Shaping an antibody against sigma-70 region 4

The target is region 4 of sigma-70, a bacterial transcription initiation factor, from Anaerofustis; the sequence may cover just one domain. The site comprises two helical stretches rich in charged residues and the loop between them.

Target sequence: MAKSENYKIFERKLKDVNYKKKRLSLLEQLDSLDEEILTERDRISKELSFFERALDSLEDMDKNIIESNYLEKISMVKIAEETNYATSVCSRKKVKAVKNLMYLMTGIKED

Starting antibody Fv: VH: EVQLVQSGAEVKKPGASVKVSCKASGYTFTSYAIHWVRQAPGQGLEWIGGIDIGNGYKKYRQKFQGRVTMTADTSTSTVYMELSSLRSEDTAVYYCARFGAFEGGSDDEEDRDVWGQGTLVTVSS VL: DVQVTQSPSSLSASVGDRVTITCRSSQSLVQYPGRNYLSWYLHKPGKAPQLLIYEASKRASGVPDRFSGSGSGTDFTLTISSLQPEDFATYYCMQRTSLPYTFGQGTKVEIK

Predicted complex (target, then binder):
Amino acid sequence: MAKSENYKIFERKLKDVNYKKKRLSLLEQLDSLDEEILTERDRISKELSFFERALDSLEDMDKNIIESNYLEKISMVKIAEETNYATSVCSRKKVKAVKNLMYLMTGIKED
Amino acid sequence: EVQLVQSGAEVKKPGASVKVSCKASGYTFTSYAIHWVRQAPGQGLEWIGGIDIGNGYKKYRQKFQGRVTMTADTSTSTVYMELSSLRSEDTAVYYCARFGAFEGGSDDEEDRDVWGQGTLVTVSS
Amino acid sequence: DVQVTQSPSSLSASVGDRVTITCRSSQSLVQYPGRNYLSWYLHKPGKAPQLLIYEASKRASGVPDRFSGSGSGTDFTLTISSLQPEDFATYYCMQRTSLPYTFGQGTKVEIK
Repeated sequence: MAKSENYKIFERKLKDVNYKKKRLSLLEQLDSLDEEILTERDRISKELSFFERALDSLEDMDKNIIESNYLEKISMVKIAEETNYATSVCSRKKVKAVKNLMYLMTGIKED
Repeated sequence: EVQLVQSGAEVKKPGASVKVSCKASGYTFTSYAIHWVRQAPGQGLEWIGGIDIGNGYKKYRQKFQGRVTMTADTSTSTVYMELSSLRSEDTAVYYCARFGAFEGGSDDEEDRDVWGQGTLVTVSS
Repeated sequence: DVQVTQSPSSLSASVGDRVTITCRSSQSLVQYPGRNYLSWYLHKPGKAPQLLIYEASKRASGVPDRFSGSGSGTDFTLTISSLQPEDFATYYCMQRTSLPYTFGQGTKVEIK
């Protein structure tokens, strides 16, 4: 299945969420007076807060797939076992979940 | 033990300057900012500003901009706050403080608030 | 600048009373993942301020269990579940989300 360039860009950002959390944690370990550091902290905090609100607005199935696979790093094989779906069915559900999240966060709708 | 020890009380006339010292010990001086907070008689606590020792950045509350200067001497682990053009309303107890990290990842005393004992500055004619 | 406003300005209470002090911020203090950089201090004349609560709800080391903090965003509460003689003092909230850091006006807790 060919994935659009918009999908690929968004999926890369989605894969980087945990790294952004780590960066924010480092920035928050400092009592910094540097405006550039504080600006980066606030930008990342706002991005992650928006991500969490969008994630919370998803249907339960979509949210669970995003959280389990992208955030908790649980394989699609294991998710398929736990949900009693074939792995290929779960993988299509994952693509739909990512497209639904992409629409909520960017306004880009892809069917 | 982490400590901040301040210089002694000062009596000044209006228009003069005062320079209060704050000597740090028991931790890596260059890893933390030092903040100054004051309390005038009958008033609440007021943040004056701070200095990040490691990178030299300084921030002052706008009302003190142009009258306050914060400096540090890493060889003596000492921060100084100088307030110029003193007025009677600058009469206050001045505290230096090291605030804890935003994210509390450790129970070490090094990661918690540490306050100096306070320095009374009296401005009277 | 972010303003924080405390209520009440003062209160009278007896030993054993439950005391509640509120702090309201002019802007949200929340930072991902839901941390609120609001602190509560106890201050007695002649002594340095003492940190009681950080990140809205976390008790500082050595602070008795009777002190608790709650709230998120713009509305925060300090609760003393059973007031003790040593708790008669002035209490301040302080926000650390944005510079300049700002204190509330204070709440004086007096013996009834």

H: and L: mark the antibody's heavy and light chains, each numbered sequentially, and target residues have no prefix. All structures and outcomes here are model predictions, so experiments might show something different.

1. How should H:D113->G + L:Q31->T + L:P33->Y + L:Y37->K rank against the starting design? L:Q31 hydrogen-bonds to D42 and S45, and L:Y37 to E28, while the other two make no lasting contact. Predicted binding ranks above the start, and all four carry forward. L:Y33 lies along K21, L24, S25 and E28, L:T31 hydrogen-bonds to E28, and L:K37 to its backbone. Covering this helix probably helps, as may the end of a close approach between the acids H:E103 and E28, but no substitution can be credited alone.

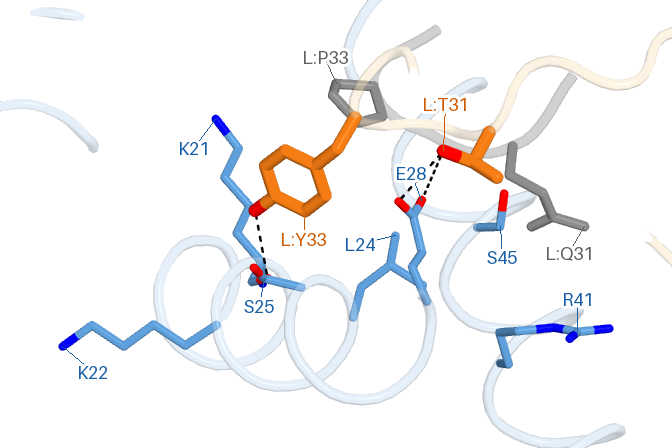
L:P33->Y and L:Q31->T near K21, L24, S25 and E28, with old side chains gray, new ones orange and target residues blue. Dashes in these pictures mark polar contacts in a single prediction; the discussion ignores those that don't recur across predictions.

2. H:F102->A + L:K58->N: keep or toss? H:F102 rests against S32, and L:K58 has no regular partner. Keep; predicted binding improves, making this the best design so far. H:A102 only grazes L30, D31 and S32, L:N58 stays unengaged, and L:R35 gains a salt bridge to E28. A smaller side chain may let CDR-H3 settle against the target loop, though the two substitutions are not separated.

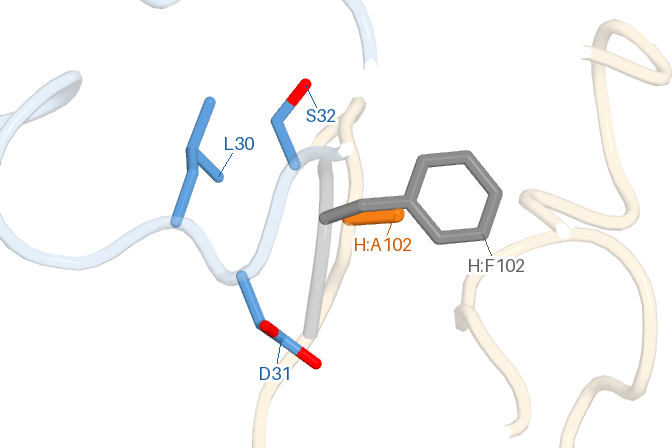
H:F102->A beside L30, D31 and S32.

3. Is H:F99->D + H:A101->P + L:T31->S + L:Y33->D an improvement or a regression? H:F99 brushes D31, H:A101 pairs with its backbone, L:T31 bonds to E28, and L:Y33 covers the first helix. A large predicted regression, with no reliable placement of the antibody. Two new acids near D31 and E28 could be repelled, although there are no dependable contacts to confirm it.

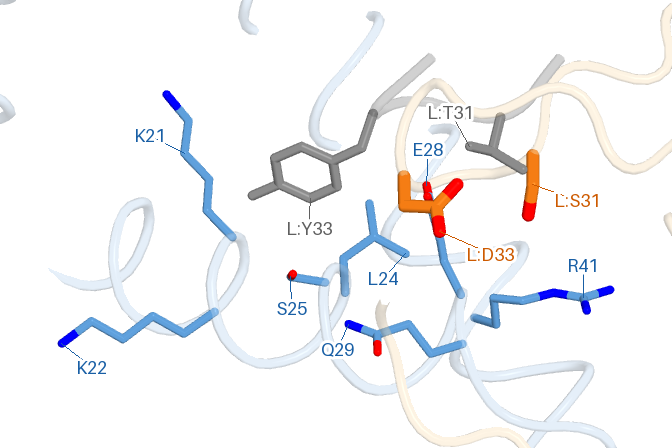
L:Y33->D and L:T31->S laid onto the earlier design's pose, near K21, S25 and E28.

4. Would just H:A101->P + L:Y33->D be a step backward? The alanine bonds to D31 backbone to backbone, and the tyrosine spans K21 to E28. Yes, predicted binding worsens. H:P101 preserves the backbone bond, but L:D33 packs against only S25 and puts its charge near E28, which loses its hydrogen bond to L:T31 and salt bridge to L:R35. Trading a broad ring for an acid seems the likelier cause.

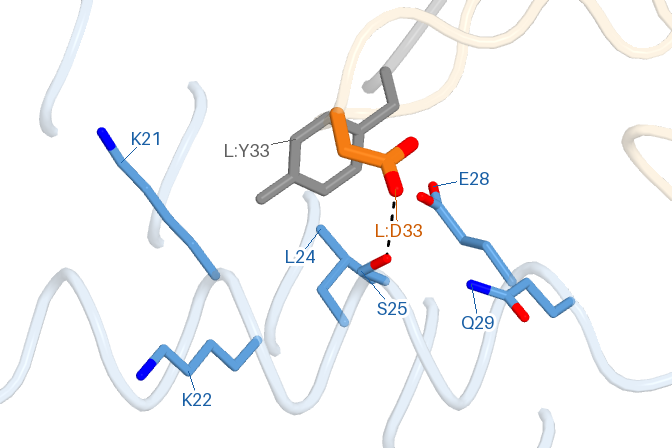
L:Y33->D among K21, L24, S25 and E28.

5. Does H:A102->I + L:Y33->H + L:R35->S + L:L99->W retain, exceed or fall short of the best design so far? The old residues respectively skim the loop, cover the first helix, pair with E28 and touch L33. It falls short in predicted binding. The antibody sits differently, with L:H33 on N64, L:W99 on E81 and the other two disengaged. Changing several anchors together probably makes the original site less favorable.

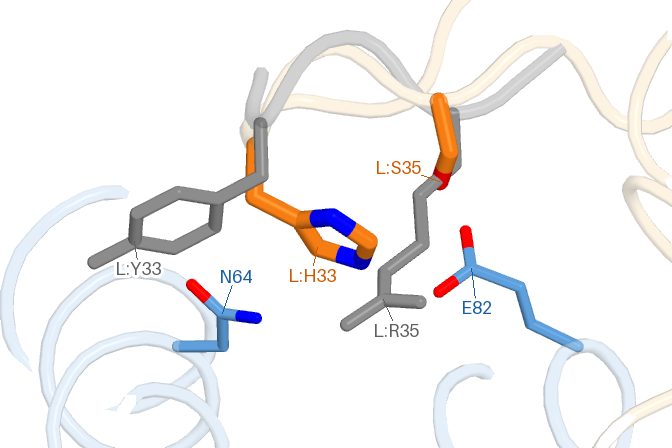
L:Y33->H and L:R35->S with N64 and E82, the old binder laid onto the variant's pose.

6. Where should H:A102->F + L:T31->R rank? H:A102 lightly touches the loop, while L:T31 packs and hydrogen-bonds with E28. Far below the best design so far in predicted binding, and no trustworthy arrangement emerges. Earlier designs accommodate H:F102, so suspicion falls on the arginine, whose bulk may outweigh any attraction to E28.

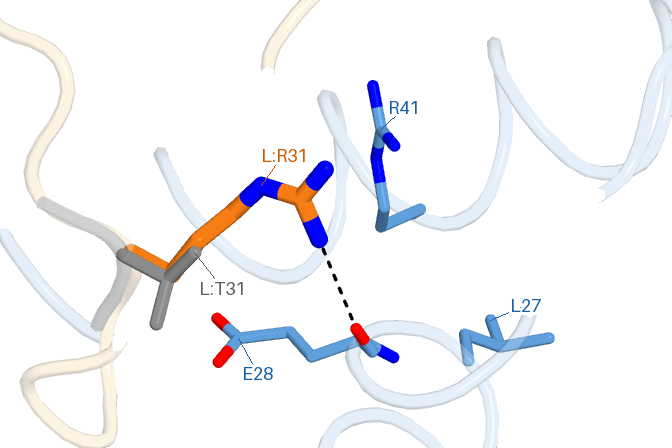
L:T31->R with L27, E28 and R41.

7. Keep or toss L:T97->Y, where the threonine makes only a backbone hydrogen bond to R41? Keep; computed binding improves, and this becomes the best design so far. L:Y97 retains that bond, packs against R41 and adds a hydrogen bond to D42. Tyrosine offers both a flat face and a polar tip, which apparently more than compensates for losing the L:R35 salt bridge to E28.

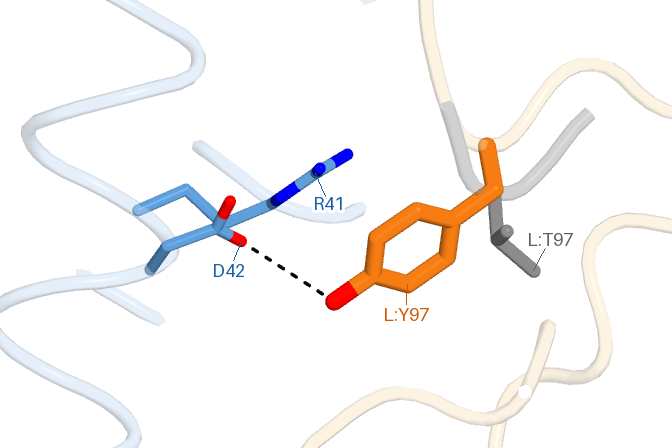
L:T97->Y beside R41 and D42.

8. Is L:T31->N, replacing the threonine that nestles against E28 and bonds to it, an improvement or a regression? A severe predicted regression, leaving no convincing binding mode. Asparagine can also hydrogen-bond, so polarity alone seems insufficient. Threonine's compact, branched shape may matter in this remodelled CDR-L1.

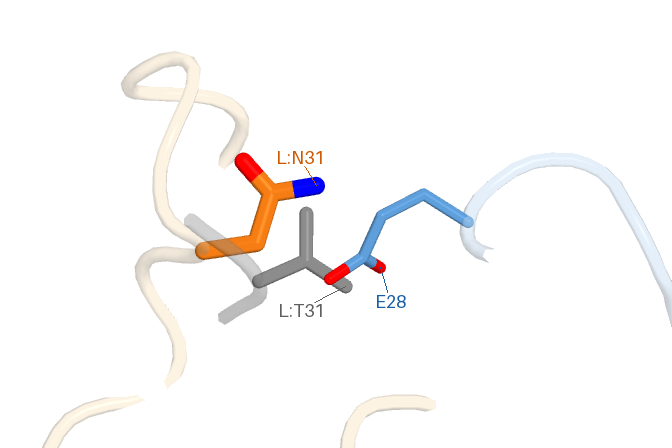
L:T31->N with E28.

9. Would H:A33->V + H:G54->F + H:A101->P + L:Y33->D be a step backward? H:A33 touches L33, H:G54 has no consistent contact, H:A101 bonds to D31, and L:Y33 lies on the first helix. Yes, predicted binding worsens greatly. H:V33 reaches D31 as well as L33, H:F54 finds no partner, and H:P101 keeps its bond. L:D33 again puts an acid beside E28, while L:T31 loses its bond there and L:Y97 leaves R41. Repulsion plausibly contributes, though the heavy-chain substitutions may share the blame.

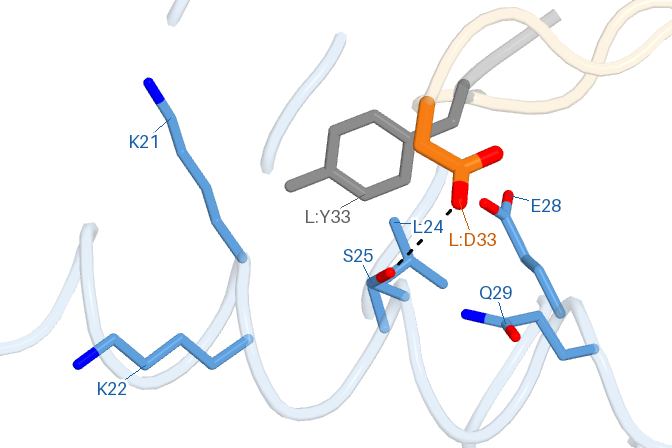
L:Y33->D near K21, L24, S25 and E28.

10. Does L:Y33->N retain, exceed or fall short of the best design so far? The tyrosine packs along K21, L24, S25 and E28 and bonds to the K21 backbone. Predicted binding falls short. L:N33 engages only E28, and L:Y97 loses its hold on R41 and D42. Since even a neutral replacement has a cost, the ring's reach along the helix appears valuable in itself.

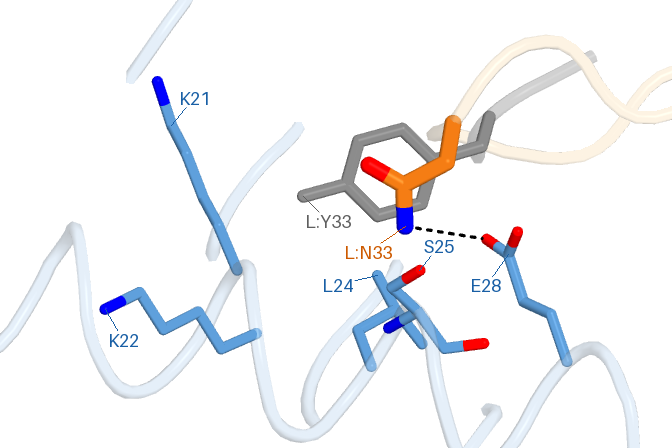
L:Y33->N near K21, L24, S25 and E28.

11. How should H:G50->I rank, given that this glycine only just reaches L33? Far below the best design so far, by prediction, and the antibody's position becomes uncertain. Having no side chain here may leave room for L33 and the antibody residues around it, room that isoleucine would take up.

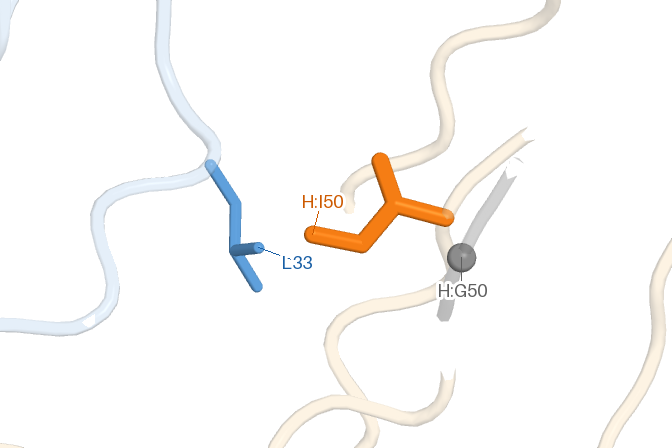
H:G50->I with L33.

12. L:Y32->N: keep or toss? This tyrosine lies against L24, S45, L48 and E52, bonding to E52 and, through its backbone, to E28. Toss; predicted binding drops sharply, with no credible docking. Asparagine is probably too short to bridge the two helices as the ring does.

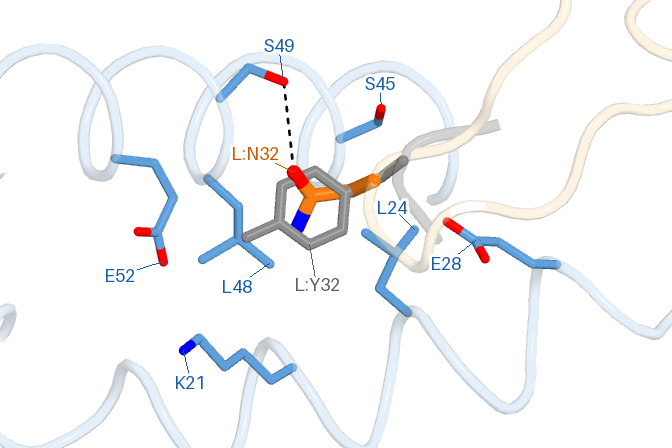
L:Y32->N with L24, E28, S45, L48 and E52.

13. Is H:G50->F, putting a ring where glycine skims L33, an improvement or a regression? A large predicted regression, without a well-defined complex. Branched and aromatic side chains both fare badly here, suggesting that lack of space overrides any hydrophobic gain.

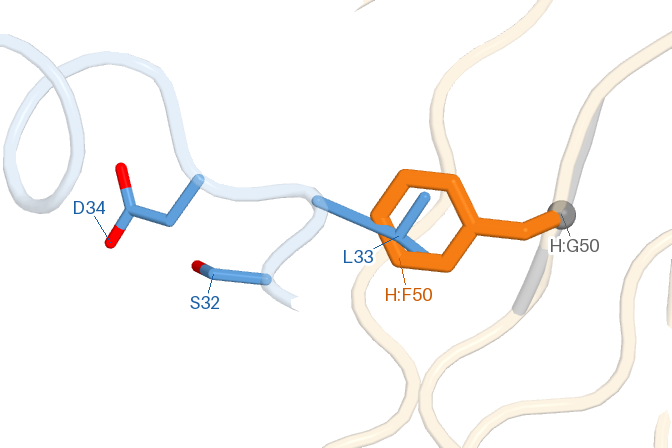
H:G50->F laid onto the earlier design's pose, beside S32, L33 and D34.

14. Would H:A33->V + H:G100->P + H:A102->Y + L:T31->K be a step backward? H:A33 meets L33, H:G100 and H:A102 graze the loop around D31, and L:T31 holds E28. Yes, a long one in modelled binding, and no reliable placement remains. Added bulk, a stiffer CDR-H3 or the loss of threonine could each be responsible.

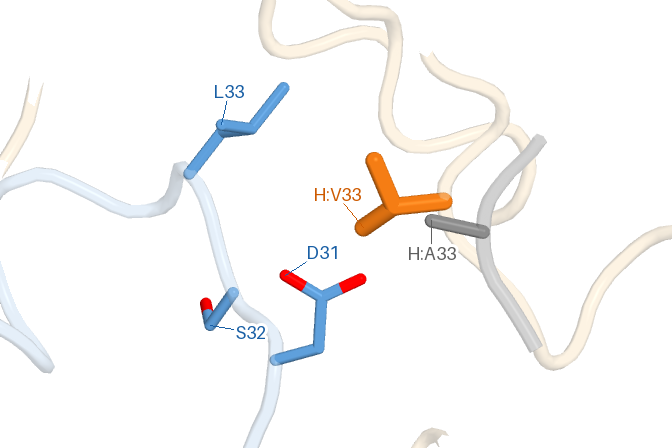
H:A33->V with D31, S32 and L33.

15. Does H:H35->E retain, exceed or fall short of the best design so far? The histidine hydrogen-bonds to D31 and presses against both D31 and L33. It falls far short in predicted binding. H:E35 scarcely reaches L33, L:Y101 loses its own bond to D31, and L:Y33 no longer packs against K21. Replacing D31's partner with another acid probably disrupts the network around it.

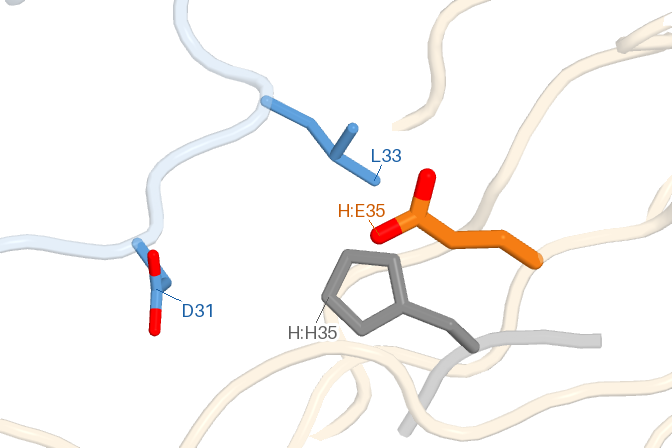
H:H35->E beside D31 and L33.

16. Where should L:Y32->N + L:L99->V rank? L:Y32 bridges the helices, and L:L99 sits against L33 and L38. Far below the best design so far in computed binding, with no dependable structure. L:Y32->N does similar damage alone, so this tells us little about valine.

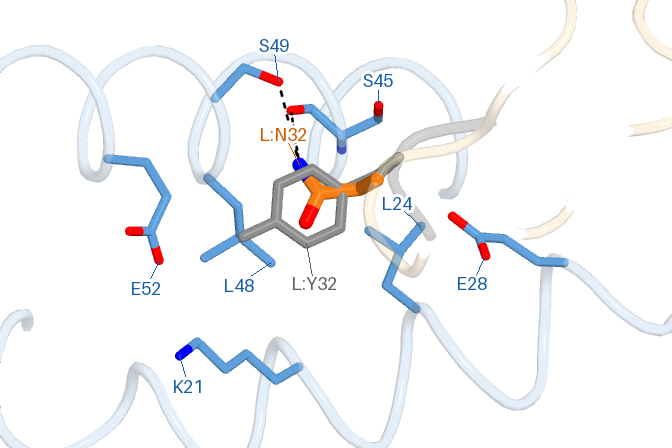
L:Y32->N with L24, S45, L48 and E52.

17. H:A102->N + L:Y32->N: keep or toss? The alanine brushes L30 and D31, while the tyrosine reaches from L24 across to L48 and E52. Toss; predicted binding is much worse, and the complex is again poorly defined. The missing ring is probably explanation enough, and H:N102 does not rescue it.

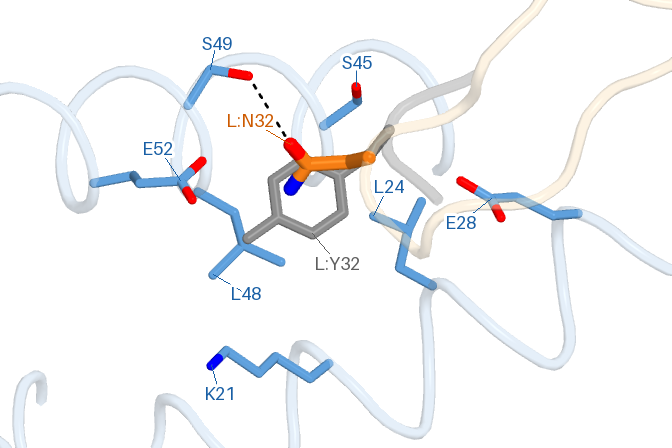
L:Y32->N with K21, L24, E28, L48 and E52.

The best overall is design 7, predicted to bind far better than the start and with a confidently modelled interface. It carries H:F102->A + H:D113->G + L:Q31->T + L:P33->Y + L:Y37->K + L:K58->N + L:T97->Y.

Final sequence: VH: EVQLVQSGAEVKKPGASVKVSCKASGYTFTSYAIHWVRQAPGQGLEWIGGIDIGNGYKKYRQKFQGRVTMTADTSTSTVYMELSSLRSEDTAVYYCARFGAAEGGSDDEEDRGVWGQGTLVTVSS VL: DVQVTQSPSSLSASVGDRVTITCRSSQSLVTYYGRNKLSWYLHKPGKAPQLLIYEASNRASGVPDRFSGSGSGTDFTLTISSLQPEDFATYYCMQRYSLPYTFGQGTKVEIK

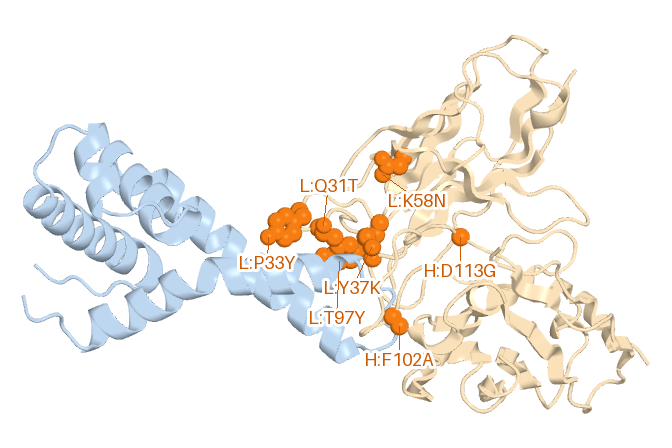
The whole final complex, with the target pale blue, the binder pale orange and side chains that differ from the start as orange spheres.

What, then, does this target want? On its helices, the predictions favor tyrosines that both pack and hydrogen-bond: L:Y32 across L24, L48 and E52, L:Y33 along K21 to E28, and L:Y97 at R41 and D42. At E28 they favor the compact, polar L:T31, accompanied by L:K37 bonding to the target backbone.

In the loop, the favored design surrounds D31 with hydrogen-bond donors and positive charge, from H:H35, L:Y101, L:R96 and the H:A101 backbone. L33 meets nonpolar surfaces on H:A33, H:Y57 and L:L99, while H:K59 pairs with E35. Small residues suit this region, especially H:G50 and, less certainly, H:A102.

The predictions argue against placing acids opposite E28 or D31, shortening either of the adjacent CDR-L1 tyrosines, replacing L:T31, or adding bulk at H:G50.